Engineer: The target is the lichenan-specific phosphotransferase enzyme IIB component from Bacillota: MIKIRLFCAAGMSTSLLVSKMKEAAKSKGVEADIEAFPESQMDKNLDGVDVALLGPQVAYTLPKAKKICESKGVPIDVIPMVDYGMMNGGKVLDFALKVAGK

The starting design is a 91-residue minibinder: GEEKKKKFREILGKLIDLLEEYVKKYPDDERARYFYKYAKELAEEMDKGLFVRIFLFNAAETMAEQVEFIEDKDYQKELKKLIKEFRKLLQ

Predicted structure:
């Protein structure tokens, strides 16, 4: 089971993206634990996390977020704009697996 | 149609021009630099033909959130006007 955490601005778009990622995980037979949190709650939501993803609205935080994630051994990257904007759960899931090294 | 696509791209071009002025005036504002880069990437995708409604809707949501961090109120007001025009085309 891969633990994936999205750190985004609060909003309805993030909830939809998570739902579509869960659908893609089921369709691909990937056991994944996928949740989203406000970016401000990153510090307390990285325990046991295999990969962190930043939404485009908080991409400016990547330098700071990398320091936090590196301290906990968690790979992190920013979700590609087109995949986020299209709500492409399958491509975002594939991106998460790539960032995680899977 | 094609008239709406031209209007979306025209509004985005004005946003990019204002953001370029802003980041030159405030070179230490990292949030504004990311907003400017985001707008330019959005224009690149539109130039490739990406005008799907959900993509444009989520782009407008992103820009509306980013504009709240523009500290110079004159620039913020003008950027908000352009974002409002952009959103109106989605209705």

Where do they meet?

Analyst: The binder's second and third helices, with the loop between them, cover two patches. One is a largely hydrophobic stretch of the target comprising M81, V82, G85, M86 and M87. The other runs from the target's loop residue Q57 into a helix bearing A59 and Y60. All structures and binding changes here are computed by a model, not measured.

Engineer: I need a binder at least as good as the starting design. Does F55W, in helix 3, clear that bar?

Analyst: No, it is predicted to fall far short. F55 rests against the target's V82, G85 and M86, whereas the tryptophan mutant cannot be placed on the target with confidence. The larger ring may not fit there.

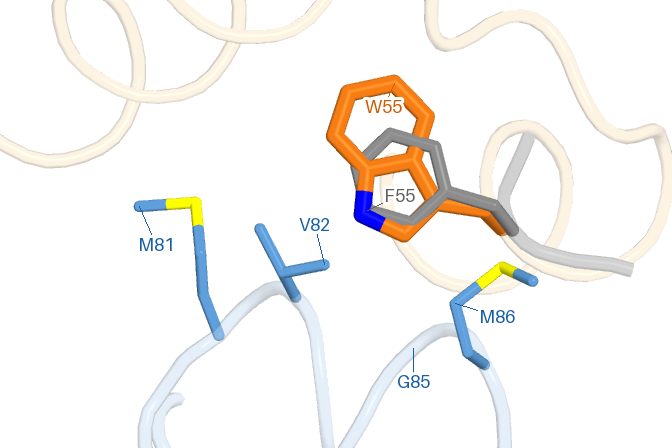
F55W beside the target's M81, V82, G85 and M86, with the old side chain gray, the new one orange and target residues blue. These views use one predicted model apiece and draw its polar contacts as dashes; the discussion ignores those that don't recur across predictions.

Engineer: Would Q66Y, further along helix 3, be a step backward?

Analyst: No, a predicted step forward. Glutamine hydrogen-bonds to the backbone of the target's Q57. Tyrosine bonds to the backbone of P56 instead and lies against Q57 and Y60, so it probably gains by combining a polar anchor with a broad ring. Elsewhere, the binder's L42 and F55 reach M81 and its E65 reaches Q57, though R31 loses a hydrogen bond to Y60. This mutant becomes the working design.

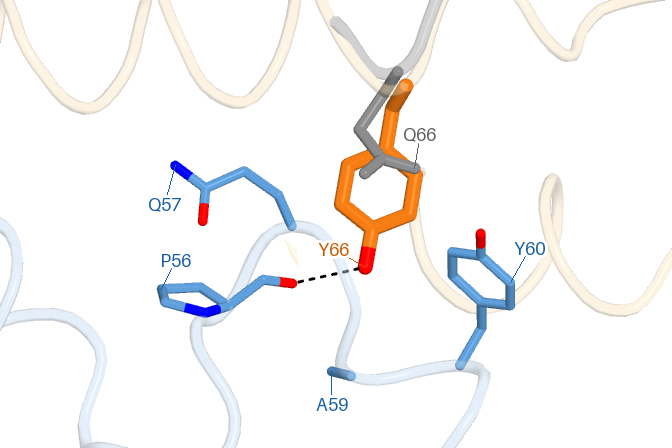
Q66Y with the target's P56, Q57, A59 and Y60.

Engineer: Relative to that design, would R31Y in helix 2 be expected to raise or lower binding?

Analyst: Lower it, most likely, according to the prediction. Both side chains touch the target's Y60, but the mutant loses contacts from the binder's L42 to M81, E65 to Q57 and F69 to Y60. A rigid ring may disturb the fit where flexible arginine adapts.

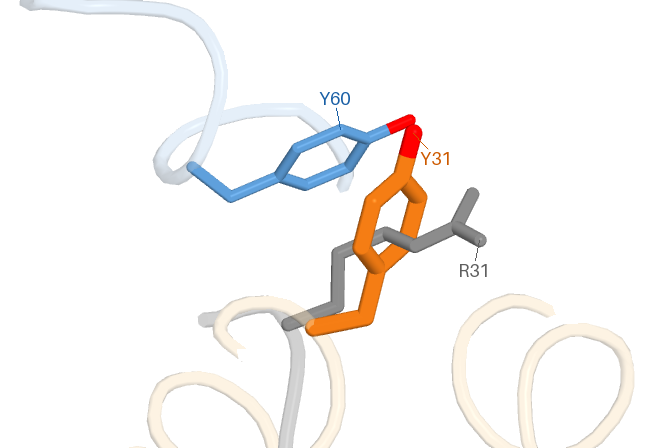
R31Y next to the target's Y60.

Engineer: Is I54Y, in helix 3, at least as good as the working design?

Analyst: No, it falls short in the prediction. Isoleucine only grazes the target's G85 and M86, while tyrosine settles against M86 and M87. The added contact brings no benefit, and the contacts don't explain the loss.

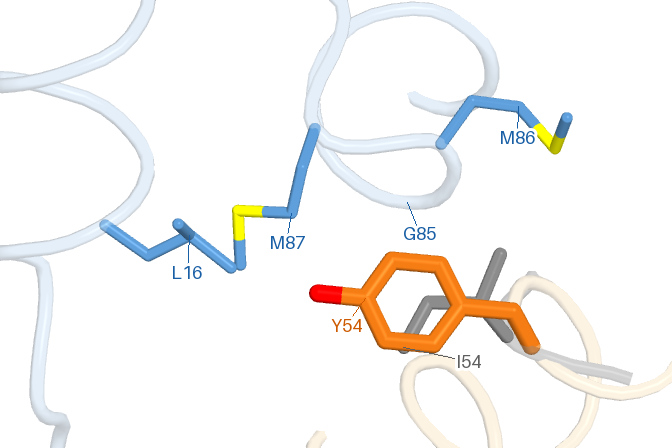
I54Y with the target's L16, G85, M86 and M87.

Engineer: Would F55V set the binder back?

Analyst: Yes, predicted binding worsens sharply. Phenylalanine now spans the target's M81, V82, G85 and M86. Valine reaches only G85 and M86, and the binder's E65 also leaves Q57. Being hydrophobic seems insufficient without the size to cover this patch.

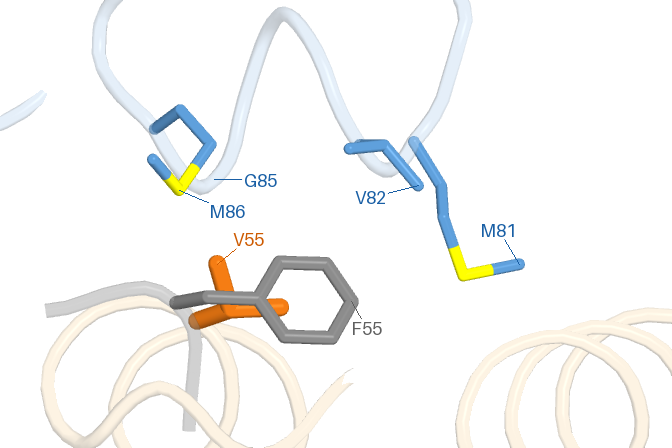
F55V against the target's M81, V82, G85 and M86.

Engineer: Is R31F predicted to raise or lower binding?

Analyst: Lower it greatly, by the model's estimate. Arginine lies along the target's Y60, but with phenylalanine no reliable complex emerges. Both aromatic replacements fare worse, suggesting that a neighboring tyrosine does not in itself call for a ring.

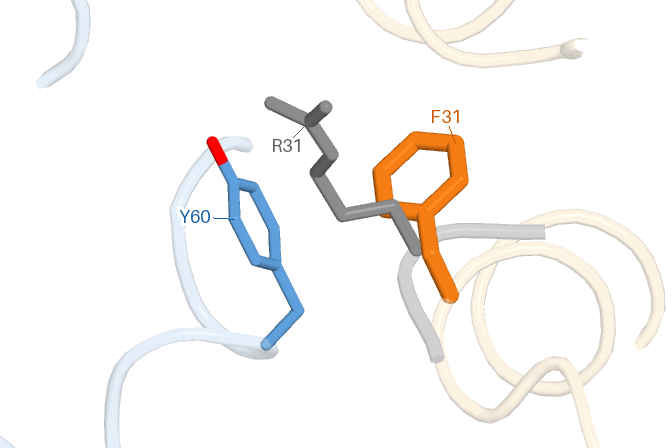
R31F beside the target's Y60.

Engineer: Does E41T, in helix 2, keep up with the working design?

Analyst: Yes, it is predicted to roughly match it. Glutamate and threonine both touch the target's M81, so neither the charge nor the length appears essential. With no gain, the working design keeps E41.

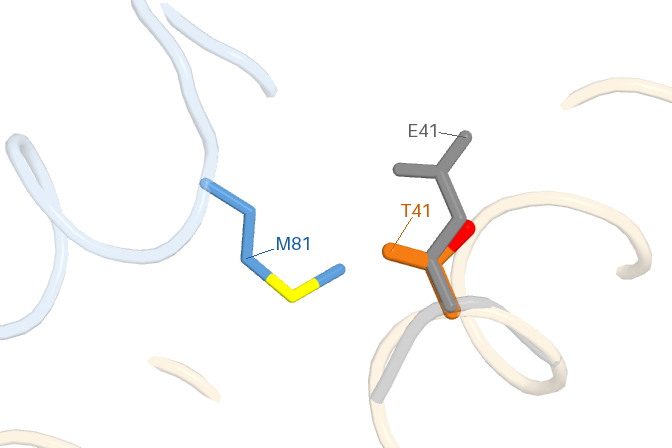
E41T next to the target's M81.

Engineer: Would T62I in helix 3 be a step backward?

Analyst: No, the prediction is more like standing still. Threonine touches the target's Q57 and hydrogen-bonds to it. Isoleucine cannot make that bond but nestles against P56, Q57 and Y84. The wider packing plausibly offsets the lost bond, and T62 stays.

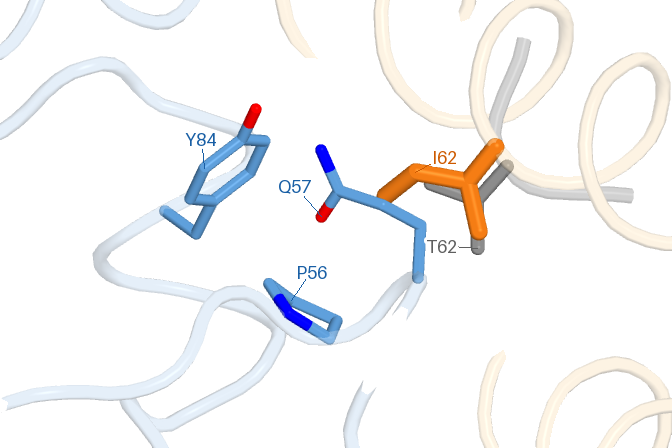
T62I among the target's P56, Q57 and Y84.

Engineer: Which way would E41Y be expected to move binding?

Analyst: Down, and by a lot. Glutamate sits against the target's M81, while the tyrosine mutant has no dependable modelled arrangement. Since threonine is tolerated, the ring's bulk is a likelier cause than the missing charge.

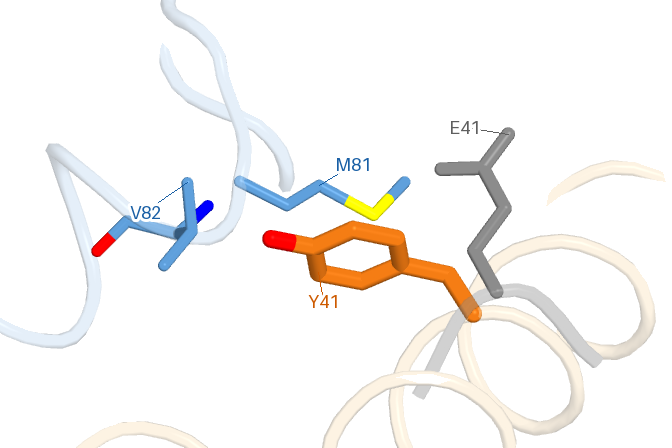
E41Y near the target's M81 and V82.

Engineer: Does E65R, in helix 3, meet the bar of the working design?

Analyst: Yes, and it is predicted to surpass it. Glutamate touches only the target's Q57. Arginine keeps that contact, lies against M12 and hydrogen-bonds to the backbone of A10. Its long chain and hydrogen-donating tip appear to bring another target loop into the interface. The working design now carries Q66Y and E65R.

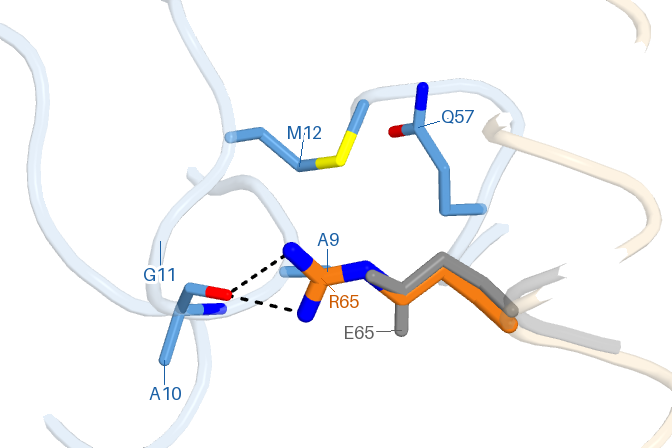
E65R with the target's A9, A10, G11, M12 and Q57.

Engineer: With R65 in place, would E41Y be a step backward?

Analyst: Yes, a large one in the prediction. This time tyrosine is modelled against the target's M81, as glutamate is. The binder's N58 gains a hydrogen bond to S13, and its I54 loses M86. Those shifts hardly explain so big a drop, but tyrosine fares badly in both backgrounds.

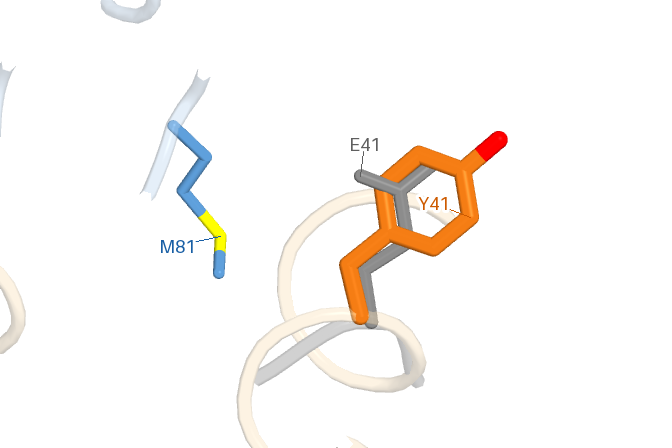
E41Y alongside the target's M81.

Engineer: Would Y66N be expected to raise or lower binding?

Analyst: Lower it, most likely, as modelled. Asparagine hydrogen-bonds to the backbone of the target's Q57, but gives up tyrosine's bond to P56 and its packing against Q57 and Y60. The binder's N58 gains a bond to S13, yet polar links alone don't seem to replace the ring.

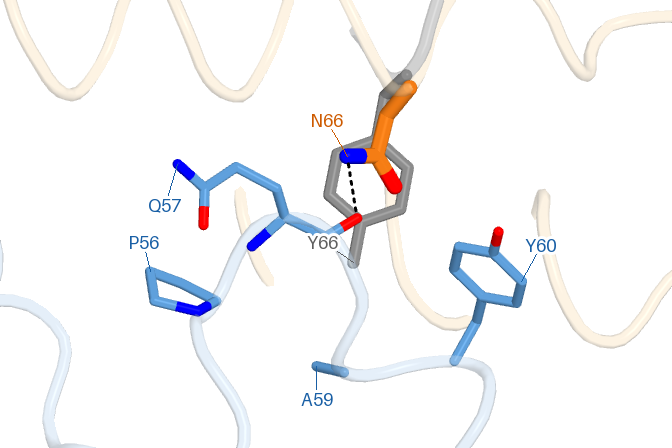
Y66N with the target's P56, Q57, A59 and Y60.

Engineer: Is F69I, in helix 3, good enough to stand beside the working design?

Analyst: Yes, the two are predicted to be about level. Isoleucine meets the target's Y60 as phenylalanine does, although the binder's I54 slips off M86. Aromatic character looks optional here. F69 is retained.

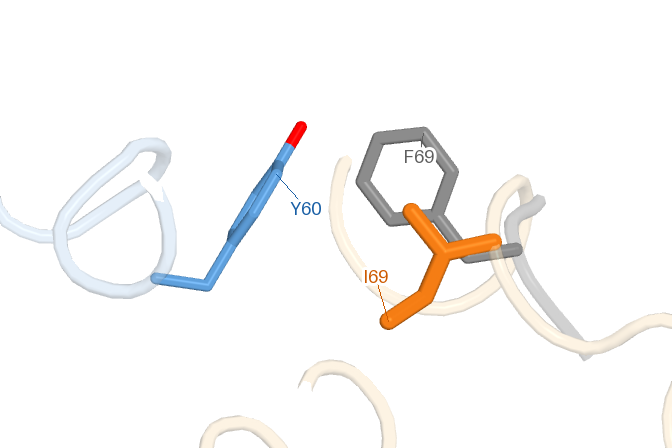
F69I against the target's Y60.

Engineer: Would V52Y, in the loop between helices 2 and 3, lose ground?

Analyst: No, it is expected to stay about where it is. Either residue touches the target's M86, and in the mutant the binder's I54 also reaches M87. The loop seems to have room for a ring without profiting from it, so V52 remains.

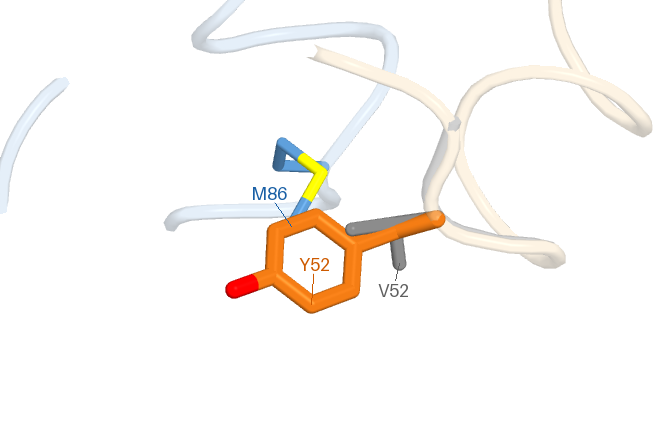
V52Y beside the target's M86.

Engineer: For Y66E, is the predicted binding higher or lower?

Analyst: Much lower, the model predicts. Glutamate scarcely reaches the target's Q57 and keeps none of tyrosine's hold on P56 or Y60. The binder's R31 regains its bond to Y60, but N58 stops packing against G85, and R65 loses both its bond to A10 and its contact with Q57. A carboxylate cannot donate a hydrogen bond to a backbone carbonyl, which may contribute.

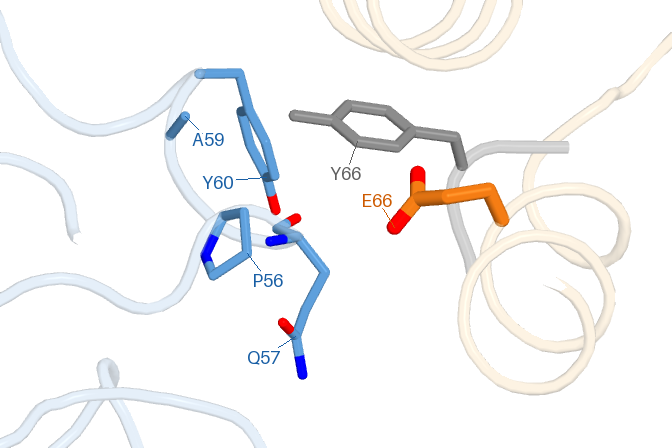
Y66E near the target's P56, Q57, A59 and Y60.

Engineer: Does Y66I clear the bar?

Analyst: No, it is expected to fall short. Isoleucine touches the target's Q57 but loses Y60 and the bond to P56. The binder's Y34 now bonds to the P56 backbone, T62 touches P56 and N58 bonds to S13, apparently without making up the difference. Nonpolar packing alone seems not to replace tyrosine either.

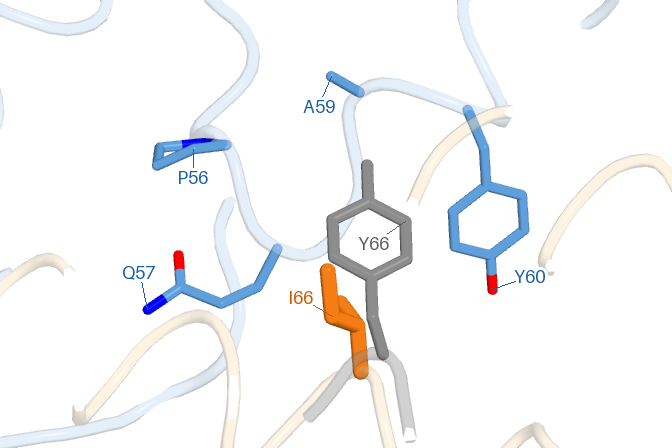
Y66I with the target's P56, Q57, A59 and Y60.

Engineer: Would E45L, in helix 2, be a step backward?

Analyst: Yes, modelled binding worsens. Glutamate rests on the target's V82, whereas leucine shifts to M81. The binder's L42 loses M81 and I54 loses M86, though N58 gains a bond to S13. Leucine might seem suited to a hydrophobic patch, but it may displace existing packing instead of adding to it.

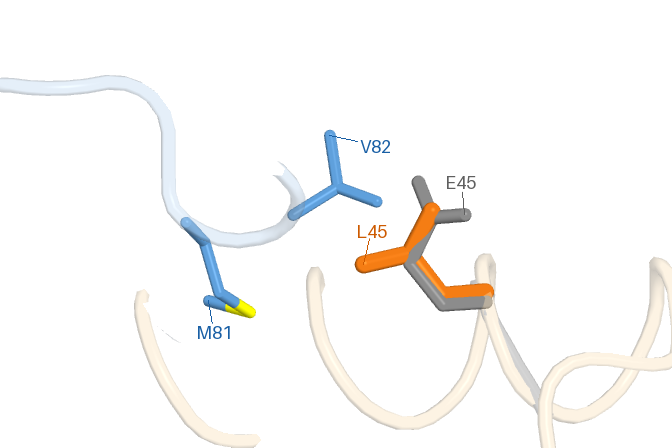
E45L beside the target's M81 and V82.

Engineer: Would Y66D push computed binding up or down?

Analyst: Far down, in the prediction. Aspartate only brushes the target's Q57, without tyrosine's links to P56 and Y60. The binder's R31 bonds to Y60 again, but L42 leaves M81 and F69 leaves Y60. Similar-sized asparagine costs less, which suggests that negative charge adds to the penalty of losing the ring.

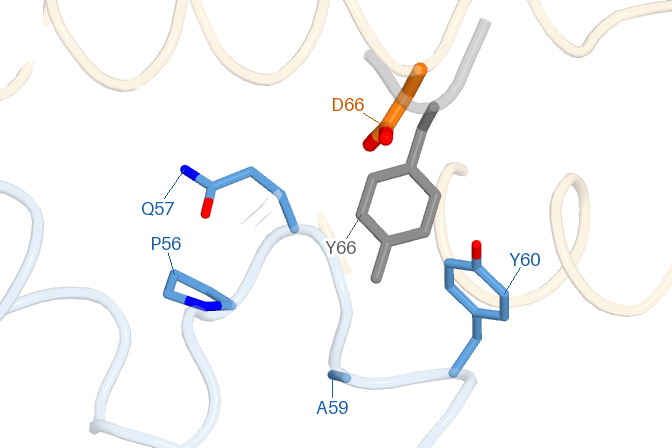
Y66D near the target's P56, Q57, A59 and Y60.

Engineer: Does F55E hold its own against the working design?

Analyst: No, it is predicted to fall far below it. Phenylalanine covers the target's M81, V82, G85 and M86, and with glutamate the model finds no convincing placement. Burying a charge against that nonpolar surface would probably be costly.

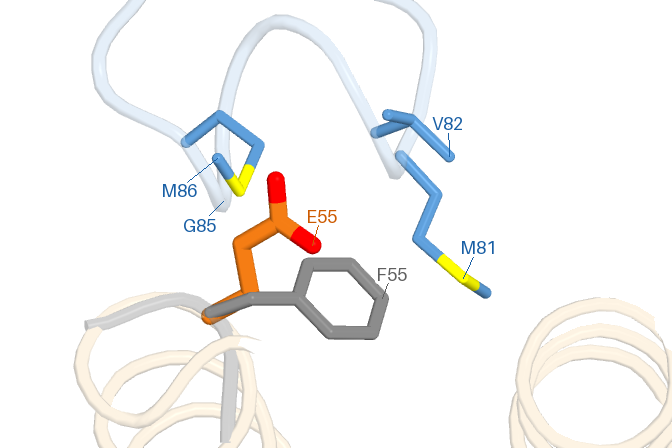
F55E, laid onto the earlier design's pose, with the target's M81, V82, G85 and M86.

Engineer: Which design comes out best overall?

Analyst: The one carrying Q66Y and E65R. It has a confidently modelled interface and is predicted to bind far better than the start. Its sequence is: GEEKKKKFREILGKLIDLLEEYVKKYPDDERARYFYKYAKELAEEMDKGLFVRIFLFNAAETMARYVEFIEDKDYQKELKKLIKEFRKLLQ

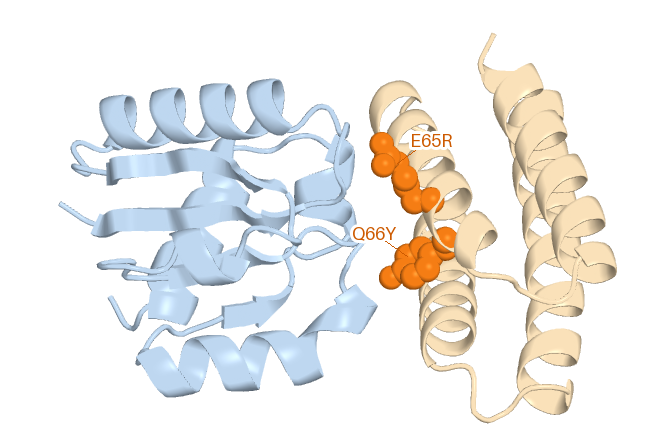
The whole final complex, with the target pale blue, the binder pale orange and the side chains at 65 and 66 as orange spheres.

Engineer: What does this target want from a binder?

Analyst: On the hydrophobic patch, the predictions favor phenylalanine at binder position 55, covering the target's M81, V82, G85 and M86. The larger, smaller and charged replacements tried there all do far worse. The binder's Y38, L42, L50 and V52 add packing on this patch, and N58 bonds to the G85 backbone, though of these only position 52 is varied.

On the other patch, they favor side chains that both pack and hydrogen-bond to the target's backbone. Tyrosine at binder position 66 bonds to P56 while covering Q57 and Y60, and arginine at 65 bonds to A10 while touching M12 and Q57. Threonine at 41, tyrosine at 52 and isoleucine at 62 or 69 are each tolerated without gain.

The predictions argue against acidic residues at binder positions 55 and 66, asparagine or isoleucine at 66, tyrosine or phenylalanine at 31, tyrosine at 41 or 54, and leucine at 45. Extra bulk or hydrophobicity alone is not enough; the favored side chains extend the interface while largely preserving the packing around them.